User: The target is a helix-turn-helix domain-containing protein.

Target sequence: MDPNDARLIFANRLRHARQQAELTQEALGVAIGLAPDVARTRINRYEKGVNECDLRTAKRLASELDMPLAALYAETPEIADAITALTKLSVDEQRKESLRLQRKARPKKPASAGARKRGNQK

Starting minibinder: MRYPRHPPKNLSPLARALVAPMQAAADRFYRETGGRGSFAEFLAYIDRERRRLAARLGAPGDDPRLQRAEGRHFRILAAWLLIAYSRSR

In silico complex, binder last:
Amino acid sequence: MDPNDARLIFANRLRHARQQAELTQEALGVAIGLAPDVARTRINRYEKGVNECDLRTAKRLASELDMPLAALYAETPEIADAITALTKLSVDEQRKESLRLQRKARPKKPASAGARKRGNQK
Amino acid sequence: MRYPRHPPKNLSPLARALVAPMQAAADRFYRETGGRGSFAEFLAYIDRERRRLAARLGAPGDDPRLQRAEGRHFRILAAWLLIAYSRSR
Repeated sequence: MDPNDARLIFANRLRHARQQAELTQEALGVAIGLAPDVARTRINRYEKGVNECDLRTAKRLASELDMPLAALYAETPEIADAITALTKLSVDEQRKESLRLQRKARPKKPASAGARKRGNQK
Repeated sequence: MRYPRHPPKNLSPLARALVAPMQAAADRFYRETGGRGSFAEFLAYIDRERRRLAARLGAPGDDPRLQRAEGRHFRILAAWLLIAYSRSR
């Protein structure tokens, strides 16, 4: 993955999450502890991908937006939603859902136990 | 004080009930200090007033998720108040 892509992924997730929370950039910045006179500018630069956000600040942002830190780095909004939903489940349910998804994502096994021919694989 | 046009929209019932009395507390701090209190002093004052007022309304239980949710709502309210304080001094 291009390092610039990671910064843009974070920027897009942050902006969307902030808008969903109906917070201005100024309000979000002050809520995570930035001084009022720099809060809007700092959040705006994160949301434009101009500045890289350090992990401590990213954690504060995620917490303020009621989402797990990992969701801010999810490559798609759908993955972000899945991560967020998963963290609201009990640990036992998280394990069950994780195993279910891992099985669904595995390639199908051959219908028989016969030997595999070269050139017949994906 | 010069509050933003609308209070925060996504507050819990407890935090929403605190909007008016916390505005009164912030206005009092501004008047008594003449706007010369630091942001840290303002936030400390607001936090003490919030705790005093919330104690009369009941606290959430020991569930960490409920405590985190209420803490977030209080920080958003405090941010709204601090923005007004910053604009007014």

All structures and outcomes discussed here are computed predictions, not measurements. What happens when the binder takes R to Y at position 65, R to H at position 72 and A to S at position 79?

Advisor: This design greatly underperforms the start in silico, so the start remains the reference. In the binder's third helix, R65 originally touches target K88, R72 forms a salt bridge with target D66, and A79 sits against target V30 and A31. The variant cannot be placed reliably. Lost charge pairing or a polar hydroxyl on a nonpolar patch could contribute.

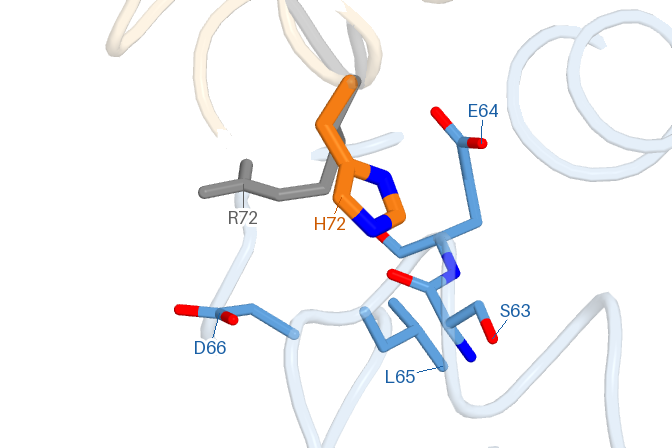
R to H at position 72 is overlaid on the reference pose near target E64 and D66, with the old side chain gray, the new one orange and target residues blue. Throughout, dashed lines are the polar contacts of just the one model drawn; some don't hold up in repeat predictions, and the text doesn't count them.

User: What about F to D at position 39 with R to K at position 72?

Advisor: The pair outperforms the start in silico and becomes the reference. In the binder's second helix, F39 rests against target P36, which D39 only grazes. Binder K72 keeps the salt bridge to target D66 and the contact with E64, though it loses arginine's packing against D66. Elsewhere, binder K9 gains a contact with target E22. This comparison alone cannot say which change helps.

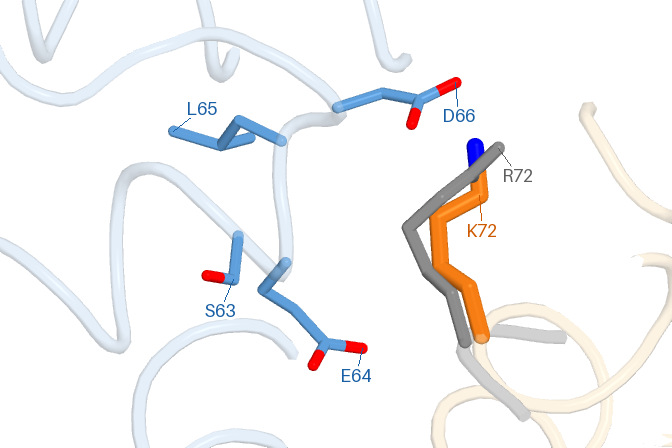
R to K at position 72 is shown beside target S63, E64, L65 and D66.

User: How do P to V at position 4 and N to P at position 10 fare?

Advisor: They underperform the reference by a wide margin in silico. Both lie in a binder loop, where P4 has no lasting target contact and N10 hydrogen bonds to the backbone of target A21. No dependable pose emerges. Proline cannot donate a hydrogen bond, and either change might reshape the loop.

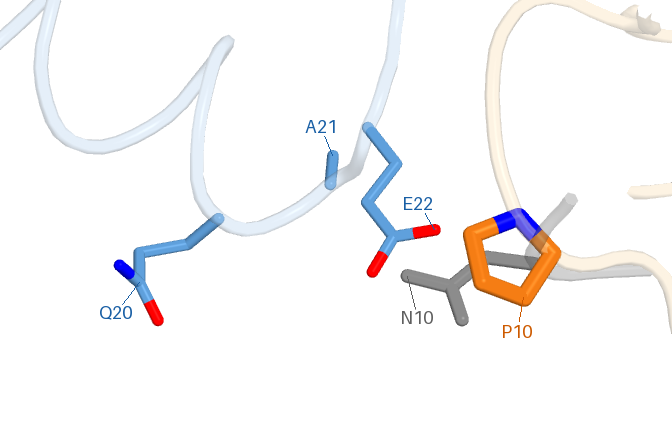
N to P at position 10 is overlaid on the reference pose near target Q20, A21 and E22.

User: And K to P at position 9, K to R at position 72 and S to R at position 86?

Advisor: In silico, this design underperforms heavily, and its placement is uncertain. In the reference, binder K9 meets target E22, binder K72 pairs with target D66, and binder S86 lies against target P36. Arginine preserves the charge at 72, so the likelier causes are a stiffer loop missing its lysine or crowding at 86.

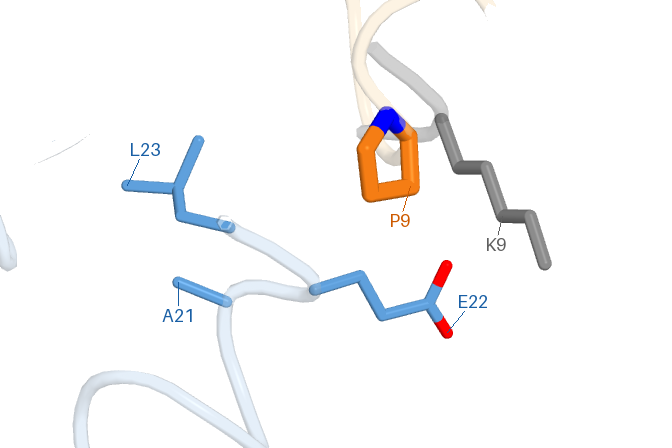
K to P at position 9 is laid onto the reference pose beside target A21, E22 and L23.

User: What follows from K to R at position 72, I to E at position 83 and R to A at position 87?

Advisor: The combination strongly underperforms in silico. Binder I83 normally lies against target E26, A27 and V30, while binder R87 forms a salt bridge with that same E26. The variant docks differently: its E83 pairs with target R15, and its R72 and A87 have no stable partners. Adding a negative charge and removing a positive one near target E26 plausibly disfavors the original site.

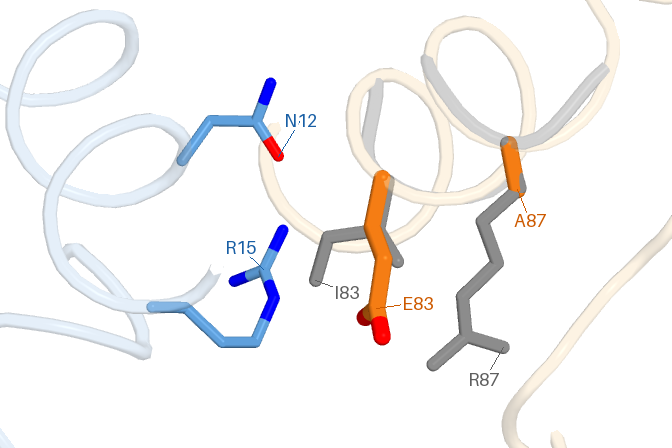
I to E at position 83 and R to A at position 87 appear with target N12 and R15, with the old binder laid onto the new pose.

User: Consider K to V at position 72, L to K at position 82 and I to V at position 83.

Advisor: That design underperforms severely in silico, with no trustworthy docking. Valine at 72 cannot form the salt bridge to target D66. Binder L82 covers target V30 and P36, a nonpolar surface probably ill suited to lysine, and valine at 83 offers less reach toward target V30. Any of these could matter.

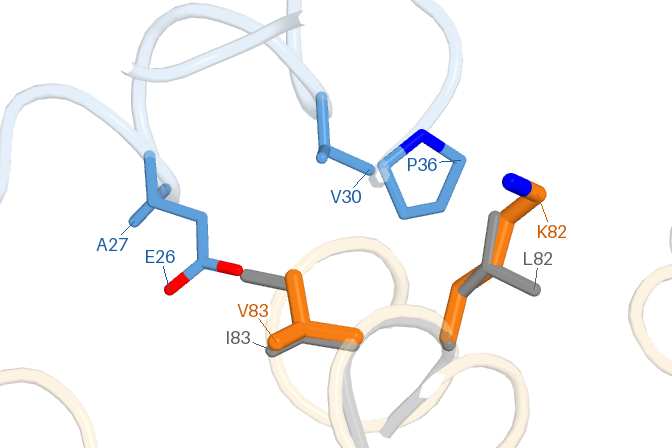
I to V at position 83 and L to K at position 82 are overlaid on the reference pose near target E26, A27, V30 and P36.

User: What about N to D at position 10, K to R at position 72 and R to I at position 75?

Advisor: Together they greatly underperform the reference in silico, leaving the pose unresolved. Binder R75 forms a salt bridge with target E64, which isoleucine cannot reproduce. Aspartate at 10 replaces the amide that bonds to target A21 with a negative charge near target E22. Both are plausible costs.

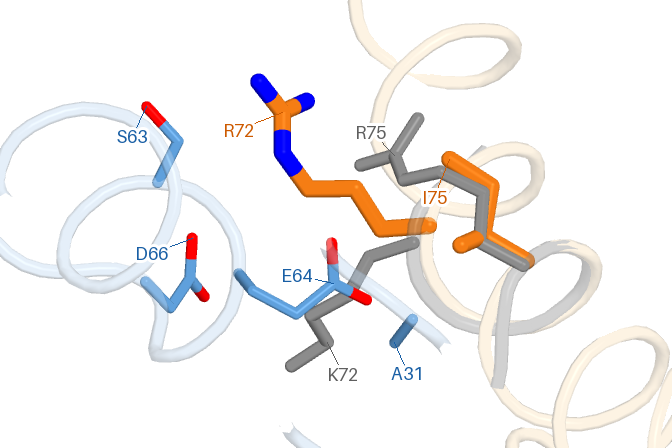
K to R at position 72 and R to I at position 75 are laid onto the reference pose near target E64 and D66.

User: How does the binder respond to D to S at position 39, R to K at position 75 and I to E at position 76?

Advisor: It underperforms by a large margin in silico and has no reliable placement. Binder D39 only brushes target P36, and lysine at 75 retains the charge that pairs with target E64. Binder I76 rests on target L23, so a carboxylate against that hydrophobic residue is the leading suspect, though it is not tested alone.

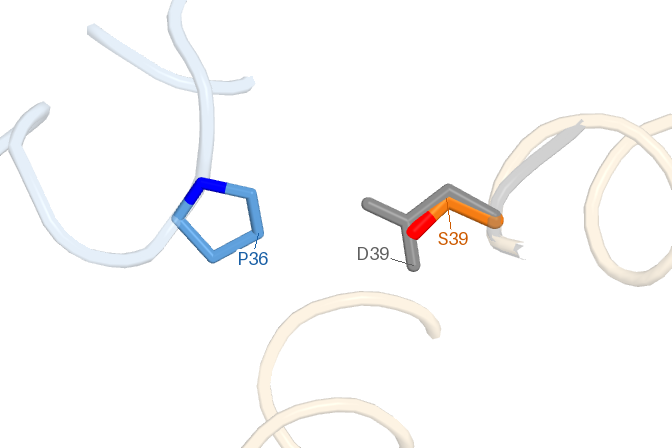
D to S at position 39 is overlaid on the reference pose beside target P36.

User: What does K to E at position 9 do alone?

Advisor: This single change sharply underperforms in silico. Binder K9 touches target E22 in the reference, whereas the variant has no convincing pose. Repulsion between the two glutamates is a reasonable inference.

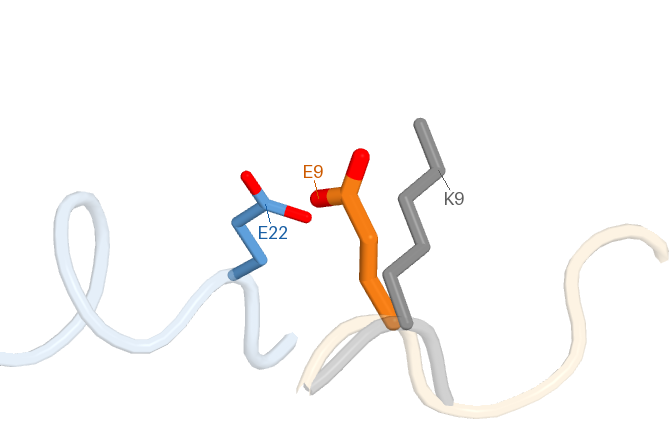
K to E at position 9 is laid onto the reference pose beside target E22.

User: And A to L at position 79?

Advisor: Leucine greatly underperforms alanine in silico. Binder A79 fits against target V30 and A31, and with leucine the docking becomes uncertain. Both side chains are nonpolar, so size is the likely problem: there may be room for little more than a methyl group.

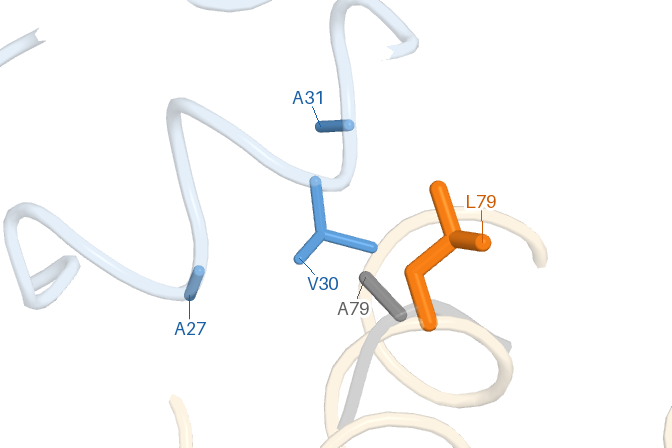
A to L at position 79 is shown with target A27, V30 and A31.

User: What happens with N to E at position 10?

Advisor: In silico, the design underperforms the reference substantially. Binder N10 hydrogen bonds to the backbone of target A21, while the variant cannot be positioned with confidence. Glutamate's side chain is longer, lacks an amide donor and brings negative charge near target E22, any of which might disturb the loop's fit.

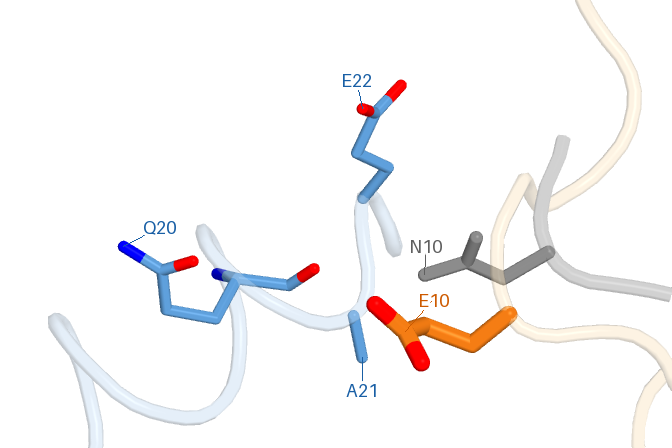
N to E at position 10 is shown with target Q20, A21 and E22.

User: How about K to N at position 9, N to Y at position 10 and K to Y at position 72?

Advisor: This set underperforms markedly in silico, without a dependable pose. It removes the binder's positive charges facing target E22 and D66 and puts a bulky ring where its N10 bonds to target A21. Losing these polar matches probably hurts, but their shares cannot be separated.

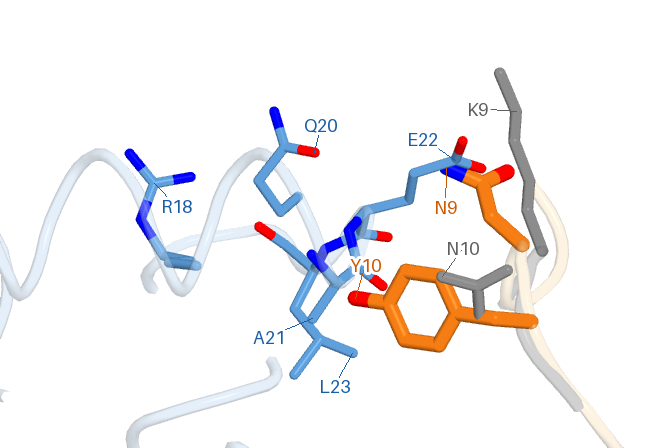
N to Y at position 10 and K to N at position 9 are overlaid on the reference pose near target Q20, A21 and E22.

User: What comes of W to F at position 80 with S to R at position 86?

Advisor: The pair heavily underperforms in silico, and its docking is unclear. Binder W80 has no consistent target contact, while binder S86 sits against target P36. Both designs carrying arginine at 86 fare poorly, which suggests crowding, although neither isolates that change.

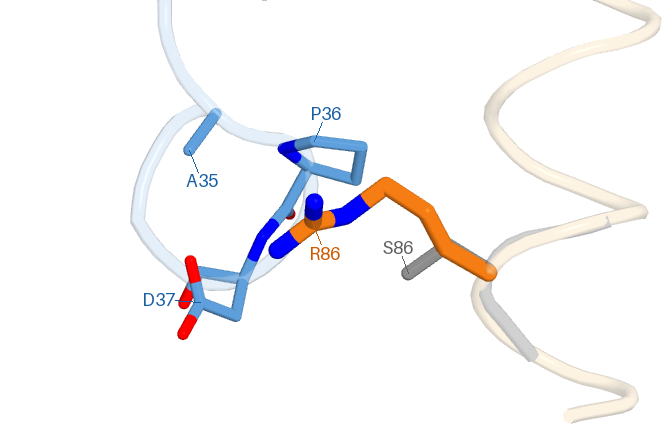
S to R at position 86 is laid onto the reference pose near target A35, P36 and D37.

User: And D to P at position 39 with L to A at position 82?

Advisor: These changes underperform by a wide margin in silico, giving no reliable arrangement. Alanine removes most of the side chain with which binder L82 covers target V30 and P36. Binder D39 hardly reaches the target, but proline there might distort the second helix.

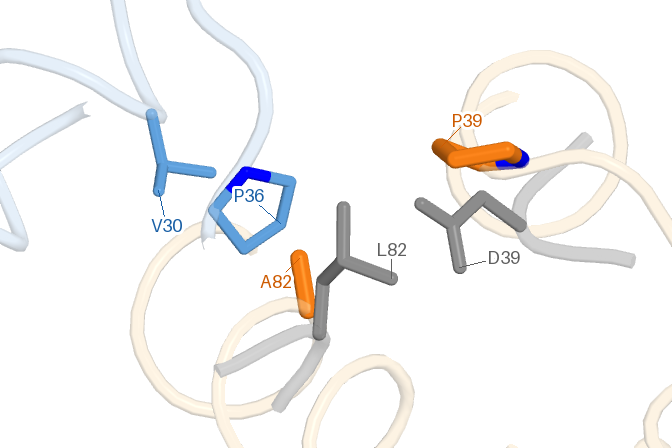
L to A at position 82 and D to P at position 39 are shown with target V30 and P36.

User: What does K to R at position 72 do alone?

Advisor: Arginine outperforms lysine in silico, and this design becomes the reference. Binder R72 keeps the salt bridge to target D66 and the contact with E64, and adds packing against D66, perhaps through its broad guanidinium group. The earlier losses involving this change therefore probably stem from its companions. The design now differs from the start only by F to D at position 39, so that change is also favorable, though its faint target contact does not explain why.

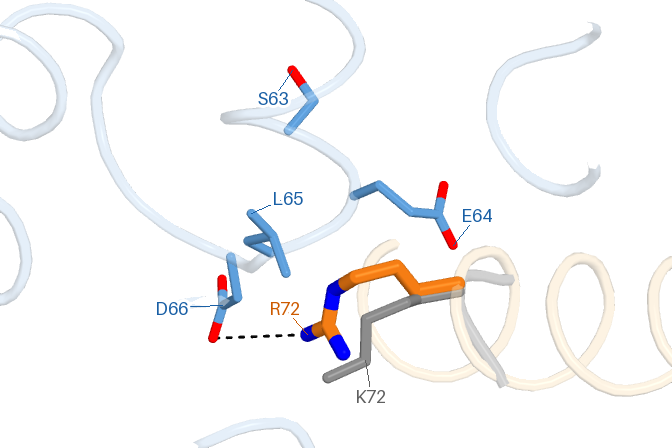
K to R at position 72 is shown beside target S63, E64, L65 and D66.

User: What about Q to M at position 23, I to L at position 76 and W to Y at position 80?

Advisor: This design outperforms the reference in silico, and all three changes are kept. Binder L76 rests against target L23, as isoleucine does. Binder positions 23, in the first helix, and 80, in the third, have no persistent target contact before or after. Leucine may fit better or the helices may be steadier, but the contacts do not settle it.

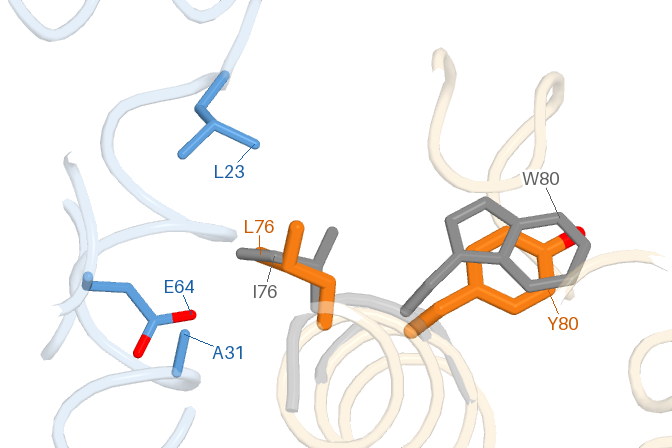
I to L at position 76 and W to Y at position 80 are shown with target L23, A31 and E64.

User: Which design is best overall, and what does this target want from a binder?

Advisor: The latest reference is best, greatly outperforming the start in silico with a confidently predicted interface. It differs from the start by carrying M23, D39, L76 and Y80.

Final minibinder: MRYPRHPPKNLSPLARALVAPMMAAADRFYRETGGRGSDAEFLAYIDRERRRLAARLGAPGDDPRLQRAEGRHFRLLAAYLLIAYSRSR

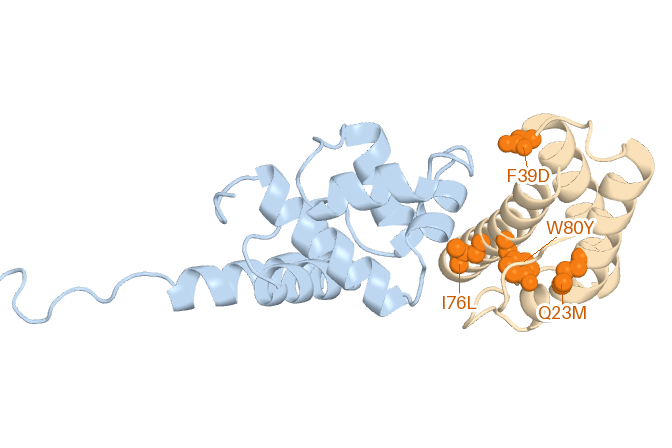
The final complex shows the target in pale blue and the binder in pale orange, with side chains that differ from the start as orange spheres.

The predictions favor a binder helix with a nonpolar center: L76 against target L23, L82 against target V30 and P36, and I83 against target E26 and V30. Small side chains appear to suit binder position 79, facing target V30 and A31, and less certainly 86, facing target P36.

Around that center, they favor positive charges matched to the target's acids. Binder K9, R72, R75 and R87 pair with target E22, D66, E64 and E26, respectively, with arginine preferred over lysine at 72. Aspartate is preferred over phenylalanine at binder position 39. Binder N10 also seems worth keeping, although its hydrogen bond is not among the final contacts.

The predictions most clearly disfavor glutamate at binder position 9 or 10 and a bulky leucine at 79. More tentatively, because these changes only come in combinations, they argue against charges at 76, 82 or 83, shrinking 82 or 83, arginine at 86, and removing the positive charge at 72, 75 or 87.